An arginine in a surface loop of the target, a thioesterase domain-containing protein from Bacteroidales, sits among aromatic side chains of the starting nanobody and pairs with one of its glutamates. The rest of the site comprises the neighbouring loop residues, two helices and nearby strands. All structures and binding effects described here come from computation, and none has been measured.

Target sequence: MEEYLQQLSESCRHTLVEWLGMEFTAIGEGWLEVRMPVDHRTCRPDGALHGGANMALAETVSGALSSISVPRELRYQVYGIEINGNHIKRASGRYVTGKAFFLHKGRRTHVVQVEIRDEDNTLITVNRVTNMVVEG

Starting nanobody: QVQLQESGGGLVQAGGSLRLSCVASGRTTIFDPMVWFRQAPGKERKFVAAIQADETKYAESVKGRFTISRDNAKNTVHLQMNSLKPEDTAVYYCHSQKFMGTLEYWGKGTQVTVSS

The predicted pose of the binder on its target:
Amino acid sequence: MEEYLQQLSESCRHTLVEWLGMEFTAIGEGWLEVRMPVDHRTCRPDGALHGGANMALAETVSGALSSISVPRELRYQVYGIEINGNHIKRASGRYVTGKAFFLHKGRRTHVVQVEIRDEDNTLITVNRVTNMVVEG
Amino acid sequence: QVQLQESGGGLVQAGGSLRLSCVASGRTTIFDPMVWFRQAPGKERKFVAAIQADETKYAESVKGRFTISRDNAKNTVHLQMNSLKPEDTAVYYCHSQKFMGTLEYWGKGTQVTVSS
């Protein structure tokens, strides 16, 4: 399991995911978790976790979840087409974790909820992401 | 850039076996799906087998006869084809796609001919 998650993170090297320090940390049936640091890479000038960094985390974990969940025999491609989010509370600690899980997993669309929590398990941001599934 | 090159095709008697290889050059990971398609003369290109990470999938027409595997150390995917039938005659293409991306890569294909 740890090796699988490390390889998943490795597949995202030299991208925004690596630049923001994101790491894949847990996976299960229909869900996926990514951890992101709260530091100079992801914070606003006042030191608070940037709402935009949380949106990038939500895009990352939801896109990855959809991408590992589509049948490859039809060369499906996954495109994020909409993301919305509510920033609820300031994060505590040095990391946040985004958990993505399907609300709807259809042939043409995935609707994915992402819940971002700090180290105290406090809900920081909630997102809904729509990913389009397109035949290649 | 990723480039794919197939090898191992040829002429074989019905009931025989062949092992195809697809070597990827460039940076790849186990989450880049590797897929075999085949195209018989005058027909559409059809799915044969796929591997992504630990997951494999096969077309119904080849289940039990074909096995796909990956050698990560050599950046190579193999298709072991057993109990070959004349209906398996086709050009076999290796295909890949970047994980979380839209870039697709195709090999040039290798001919497999199964005689009666």

Numbering runs sequentially along each chain, without an antibody numbering scheme. The arginine is target Arg75, and its nanobody partners are Phe37, His95, Trp106 and Glu104. Of the nanobody's three variable loops, CDR1 lies along the target helix carrying Tyr4, Gln7 and Leu8, CDR2 reaches target Tyr4 and Glu73, and CDR3 meets both helices and the strand carrying Gln77 and Tyr79. Each design mutates the best nanobody so far, called the parent, and is compared with it.

## Design 1: R27I, V35Y, F99Y, T102I

Combining R27I and V35Y in CDR1 with F99Y and T102I in CDR3 gives a design predicted to bind much worse. No reliable binding mode emerges. In the parent, Arg27 forms a salt bridge with target Glu10, Val35 grazes target Arg72, Phe99 rests on a largely nonpolar helical patch, and Thr102 meets target Gln77 and Tyr79. The loss cannot be assigned to any one mutation.

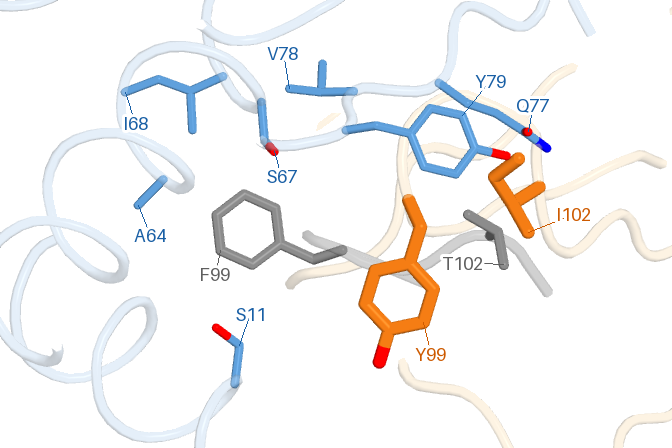
F99Y and T102I are overlaid on the parent's pose near target Ala64, Ile68, Gln77 and Tyr79, with old side chains gray, new ones orange and target residues blue. In every panel, a dashed line is a polar contact in that particular model; the text follows the consensus of the predictions, so the two can differ.

## Design 2: I30V, F31P, P33A, E104Q

With I30V, F31P and P33A in CDR1 and E104Q in CDR3, the nanobody is predicted to bind far more weakly. It cannot be placed on the target with confidence. The mutations alter residues touching target Tyr4, Gln7, Leu8 and Arg72, move a proline within CDR1, and remove the charge that pairs with target Arg75. Any of these could contribute.

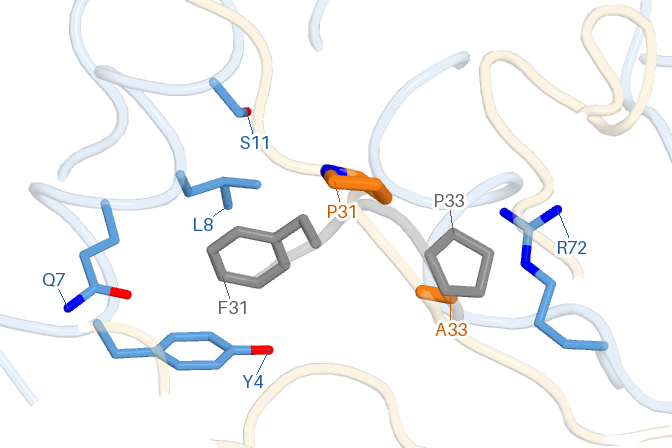
F31P and P33A are overlaid on the parent's pose beside target Tyr4, Gln7, Leu8 and Arg72.

## Design 3: Q52R

Q52R, in CDR2, leaves predicted binding essentially unchanged. Gln52 only brushes target Ser67 and Arg72, whereas the longer arginine hydrogen-bonds to the backbone of target Ser67, Ile68 and Val70 and lies against Ile68 and Arg72. Repulsion from the like charge of Arg72 may cancel these gains. The parent keeps Gln52.

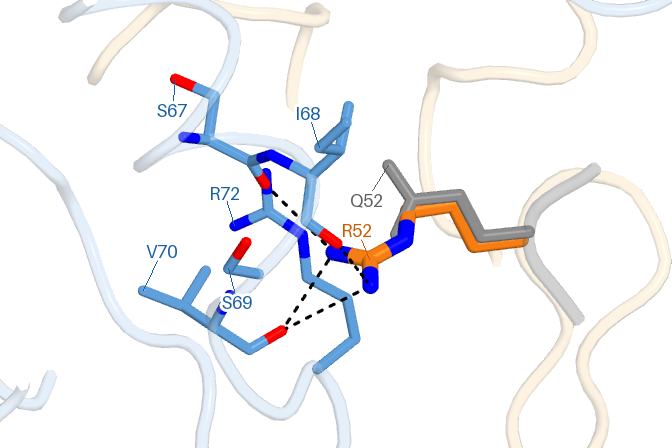
Q52R is shown with target Ser67, Ile68, Val70 and Arg72.

## Design 4: F99I

The CDR3 mutation F99I is predicted to bind much more tightly. Phe99 touches target Leu8, Ala64, Ser67 and Ile68, and of these the smaller isoleucine retains only Leu8. The pose shifts: nanobody Thr29 moves from target Ser11 to Gln7, Phe31 trades Leu8 for Glu3, Ile30 leaves Gln7, and Val35 reaches Glu73. The local contacts do not explain the gain, which may come from this repositioning. This design becomes the parent.

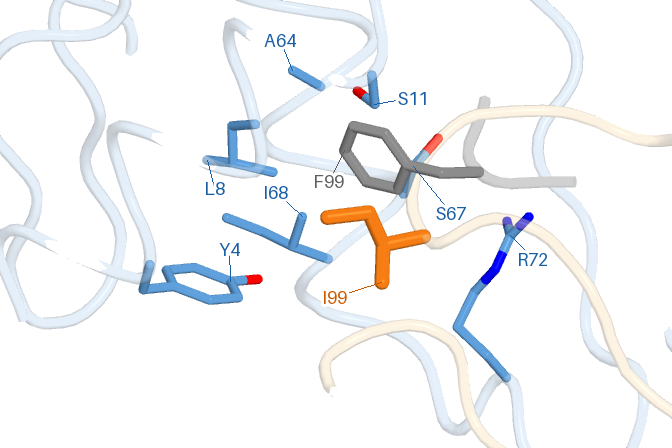
F99I is shown with target Leu8, Ala64, Ser67 and Ile68.

## Design 5: P33S, K57E, I99L, G101S

P33S in CDR1, K57E in CDR2, and I99L and G101S in CDR3 together make a design predicted to bind much worse. Its placement is too uncertain to assign contacts. K57E puts a negative charge where lysine pairs with target Glu73, a plausible liability. However, the other mutations alter residues that meet target Arg72 and Leu8, so the cause is unresolved.

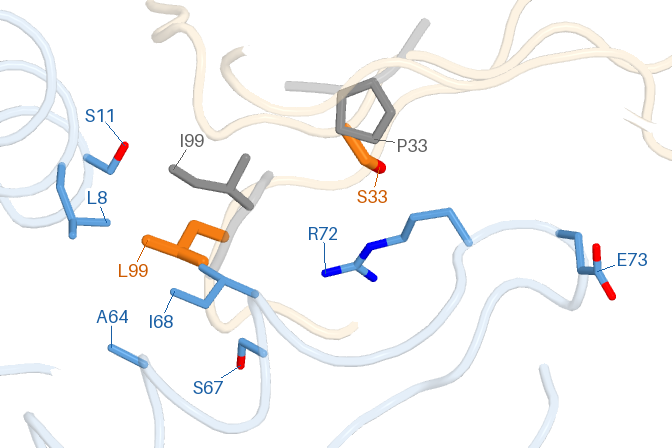
I99L and P33S are shown with target Leu8, Ile68, Arg72 and Glu73.

## Design 6: G101Y

Carrying G101Y alone, the nanobody is predicted to bind far more weakly. The backbone hydrogen bond from this CDR3 position to target Arg72 survives, the new ring reaches target Thr15, and nanobody Ile99 gains target Ile68. These contacts do not account for the loss. One possibility is that the loop needs a backbone shape that glycine adopts most easily.

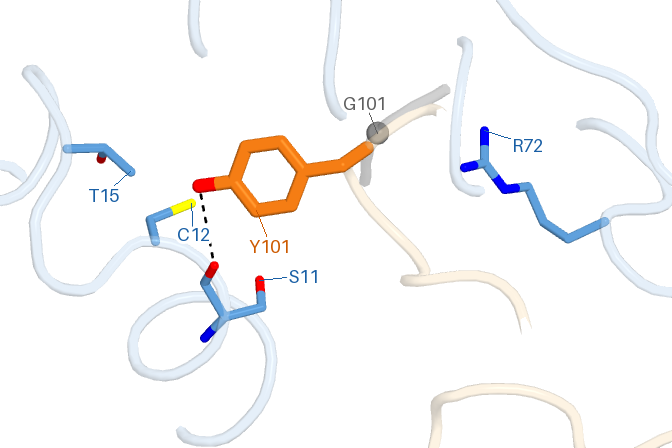
G101Y is shown with target Ser11, Cys12, Thr15 and Arg72.

## Design 7: G101S

G101S is predicted to bind worse than the parent. Serine loses the backbone hydrogen bond to target Arg72 and only skims Gln77. As the pose shifts, nanobody Phe31 exchanges target Glu3 and Gln7 for Leu8, and Val35 leaves Glu73. That both a small and a large side chain are disfavoured suggests a need for glycine's conformational freedom, and Gly101 stays.

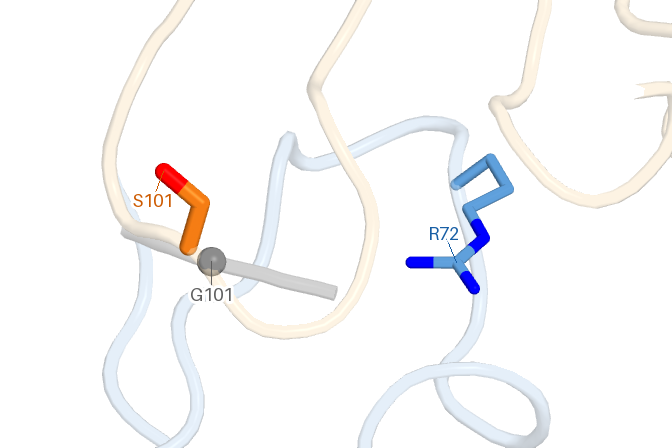
G101S is shown with target Arg72.

## Design 8: F31Y

Adding a hydroxyl to the CDR1 ring through F31Y gives a design predicted to bind more weakly. Tyrosine keeps target Tyr4 and Gln7 but loses Glu3, while nanobody His95 settles closer to target Arg75. The hydroxyl finds no hydrogen-bond partner on the target, so it may add bulk and polarity without compensation. The mutation is dropped.

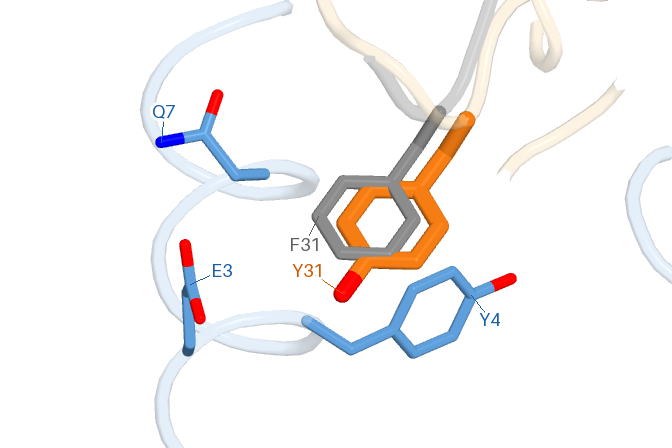
F31Y is shown with target Glu3, Tyr4 and Gln7.

## Design 9: H95Q

H95Q, at the base of CDR3, is predicted to bind worse. Both histidine and glutamine make only glancing contact with target Arg75. Elsewhere, hydrogen bonds to target Arg72 are rearranged, and nanobody Ala50 and Met100 lose target Glu73 and Phe24, respectively. The direct contact explains little, although a flat ring may support this region better than a flexible amide. His95 is retained.

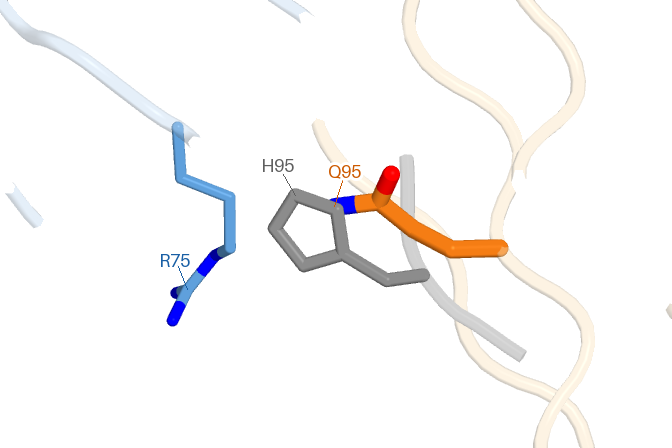
H95Q is shown with target Arg75.

## Design 10: F31W, I99T, M100V, G101R

The design combining F31W in CDR1 with I99T, M100V and G101R in CDR3 is predicted to bind far worse. No dependable complex is obtained. The mutations enlarge the ring beside target Tyr4, make the partner of target Leu8 more polar, shorten the methionine that reaches target Phe24 and Ala64, and replace Gly101. The glycine substitution is suspect given designs 6 and 7, but it is not isolated here.

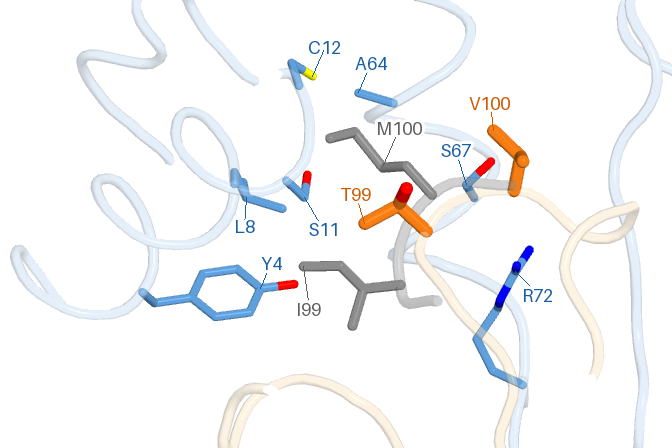
I99T and M100V are overlaid on the parent's pose near target Leu8, Cys12, Ala64 and Ser67.

## Design 11: R27K

With R27K in CDR1, the nanobody is predicted to bind about as well as the parent. Lysine preserves both the salt bridge to target Glu10 and the proximity to positively charged target Arg13. The two basic side chains appear interchangeable here, and Arg27 remains.

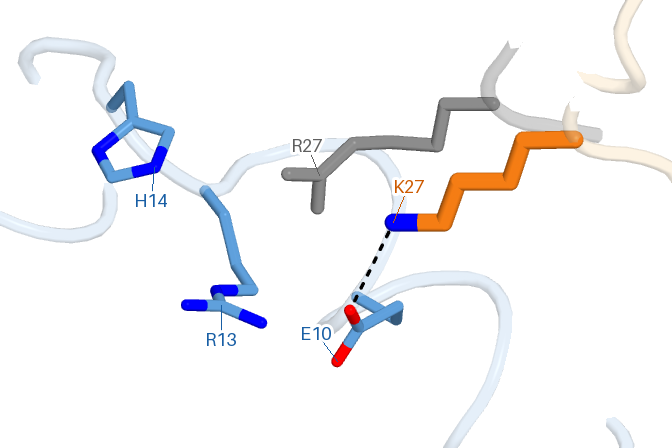
R27K is shown with target Glu10, Arg13 and His14.

## Design 12: F31V

F31V is predicted to bind more tightly. Valine keeps target Tyr4 and Gln7 and exchanges Glu3 for the nonpolar Leu8. Nanobody Thr29, Ile30 and Ile99 pick up target Ser11, Gln7 and Ile68, respectively, although backbone hydrogen bonds from Lys98 and Thr102 are lost. A compact branched side chain probably lets CDR1 sit more snugly along the helix. Val31 is carried forward in the new parent.

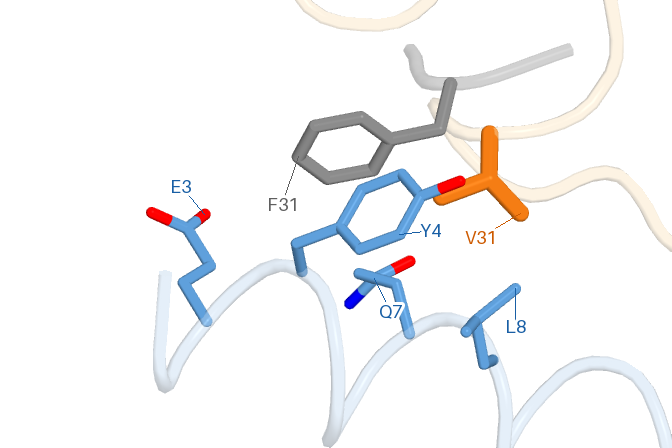
F31V is shown with target Glu3, Tyr4, Gln7 and Leu8.

## Design 13: H95Y, K98I, I99F, L103S

Introducing H95Y, K98I, I99F and L103S into CDR3 yields a design predicted to bind better. Tyr95 lies against target Arg75, which histidine only grazes. The restored Phe99 gives up a backbone hydrogen bond to target Arg72 but spreads from Ile68 across Leu8, Ser11, Cys12, Phe24, Ala64 and Ser67. Nanobody Ile98 and Ser103 make only marginal contact.

In CDR1, Val31 gains a backbone hydrogen bond to target Arg72, and Asp32 forms a salt bridge with it. The contrast with design 4 suggests that the value of Phe99 depends on its neighbours, though this comparison cannot apportion credit. All four mutations pass into the new parent.

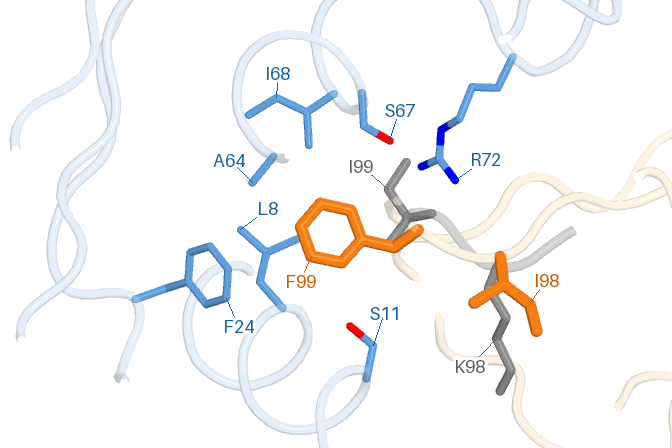
I99F and K98I are shown with target Leu8, Phe24, Ala64, Ile68 and Arg72.

## Design 14: V31M

Lengthening the CDR1 side chain with V31M gives a design predicted to bind more weakly. Methionine retains target Tyr4, Gln7 and Leu8 and adds Ser11. However, its backbone no longer bonds to target Arg72, and the salt bridge from nanobody Asp32 disappears. As with the aromatic residues tried here, extra bulk may keep the loop from seating well. Val31 stays.

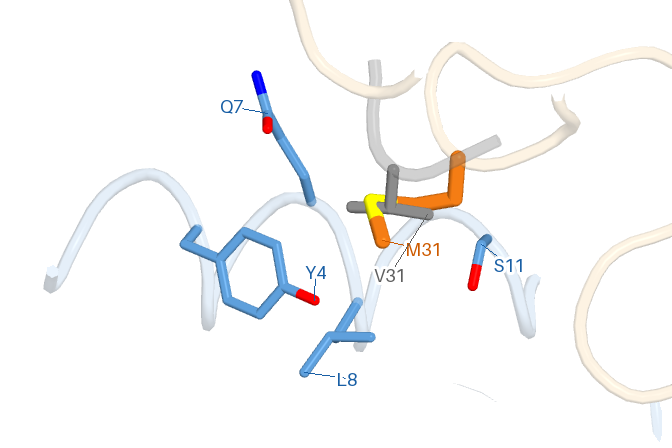
V31M is shown with target Tyr4, Gln7, Leu8 and Ser11.

## Design 15: Y95H

The reversion Y95H is predicted to bind much worse. Histidine still touches target Arg75, but nanobody Val31 and Asp32 lose their polar bonds to target Arg72, and Pro33 leaves Glu73. This single mutation shows that tyrosine matters to the parent's predicted binding. Its larger ring may suit the arginine better and help hold the target loop against CDR1, and it is kept.

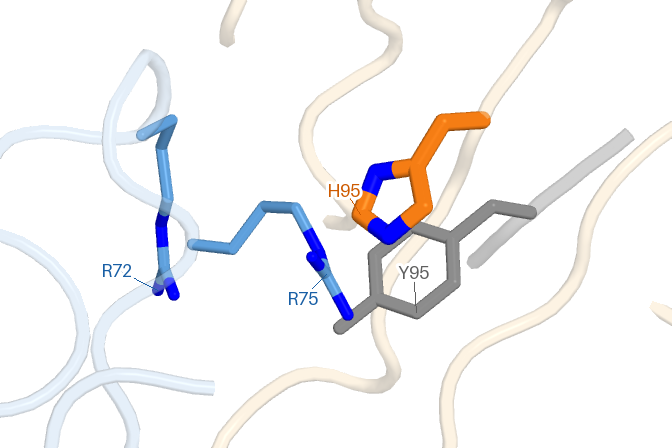
Y95H is shown with target Arg72 and Arg75.

## Design 16: V31G

When V31G removes the side chain altogether, the nanobody is predicted to bind far more weakly. The backbone hydrogen bond to target Arg72 persists, but contact with target Tyr4, Gln7 and Leu8 vanishes. Position 31 thus appears to need enough nonpolar surface to cover the helix, and glycine may also loosen CDR1. The parent is unchanged.

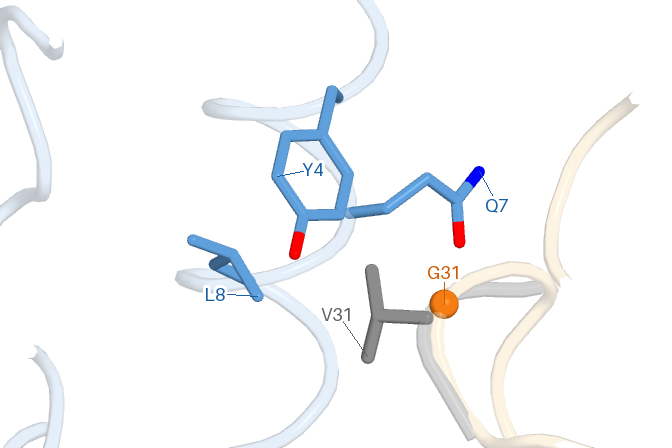
V31G is shown with target Tyr4, Gln7 and Leu8.

## Design 17: P33R

P33R, in CDR1, is predicted to bind much worse. Proline rests against target Arg72 and Glu73, whereas arginine contacts Val70 and Arg72 and hydrogen-bonds to the backbone of Pro71 and Leu74. The pose shifts, bringing CDR2 onto Arg72, while nanobody Ile30 loses target Gln7 and Val31 loses Tyr4 and its bond to Arg72. The long side chain seems to gain its contacts at the expense of the rest of CDR1, so Pro33 is retained.

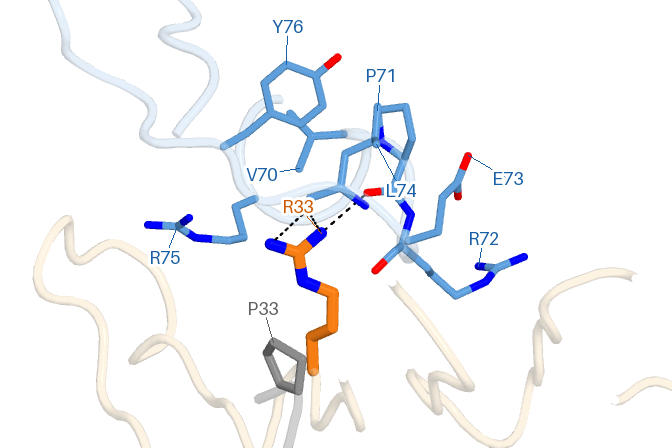
P33R is shown with target Val70, Pro71, Arg72 and Leu74.

## What the predictions favour

Design 13 is the best overall. It differs from the starting nanobody by F31V, H95Y, K98I and L103S, has a confidently modelled interface, and is predicted to bind much more tightly.

Its sequence is: QVQLQESGGGLVQAGGSLRLSCVASGRTTIVDPMVWFRQAPGKERKFVAAIQADETKYAESVKGRFTISRDNAKNTVHLQMNSLKPEDTAVYYCYSQIFMGTSEYWGKGTQVTVSS

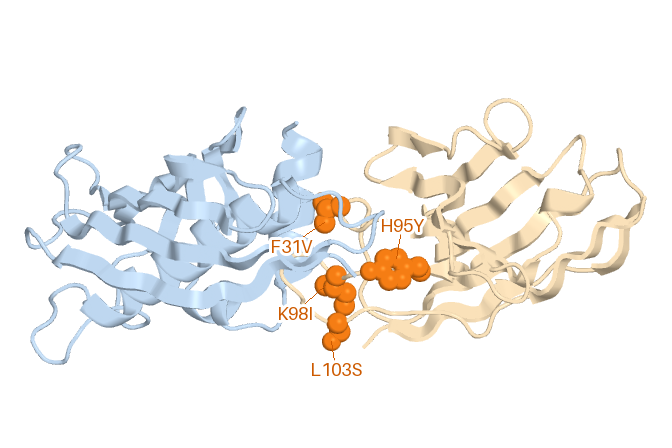
The whole final complex is shown with the target pale blue, the nanobody pale orange and the side chains that differ from the start as orange spheres.

The predictions favour an aromatic setting for target Arg75, with tyrosine at nanobody position 95 joining Phe37 and Trp106, and Glu104 supplying an opposite charge. On the same target loop, Arg72 pairs with nanobody Asp32 and Glu73 with Lys57, although these charges are not tested individually.

On the target helices, the predictions favour nonpolar side chains of suitable size. Valine at nanobody position 31 covers target Tyr4, Gln7 and Leu8, and is preferred to both bulkier residues and glycine. Nanobody Phe99 and Met100 cover the patch around target Ala64, though isoleucine is preferred at position 99 in the starting background.

Gly101 and Pro33 in the nanobody are best preserved, whereas lysine at position 27 and arginine at position 52 are tolerated without predicted benefit. Above all, the predictions disfavour mutations that add local contacts while pulling CDR1 away from the target helix or from Arg72.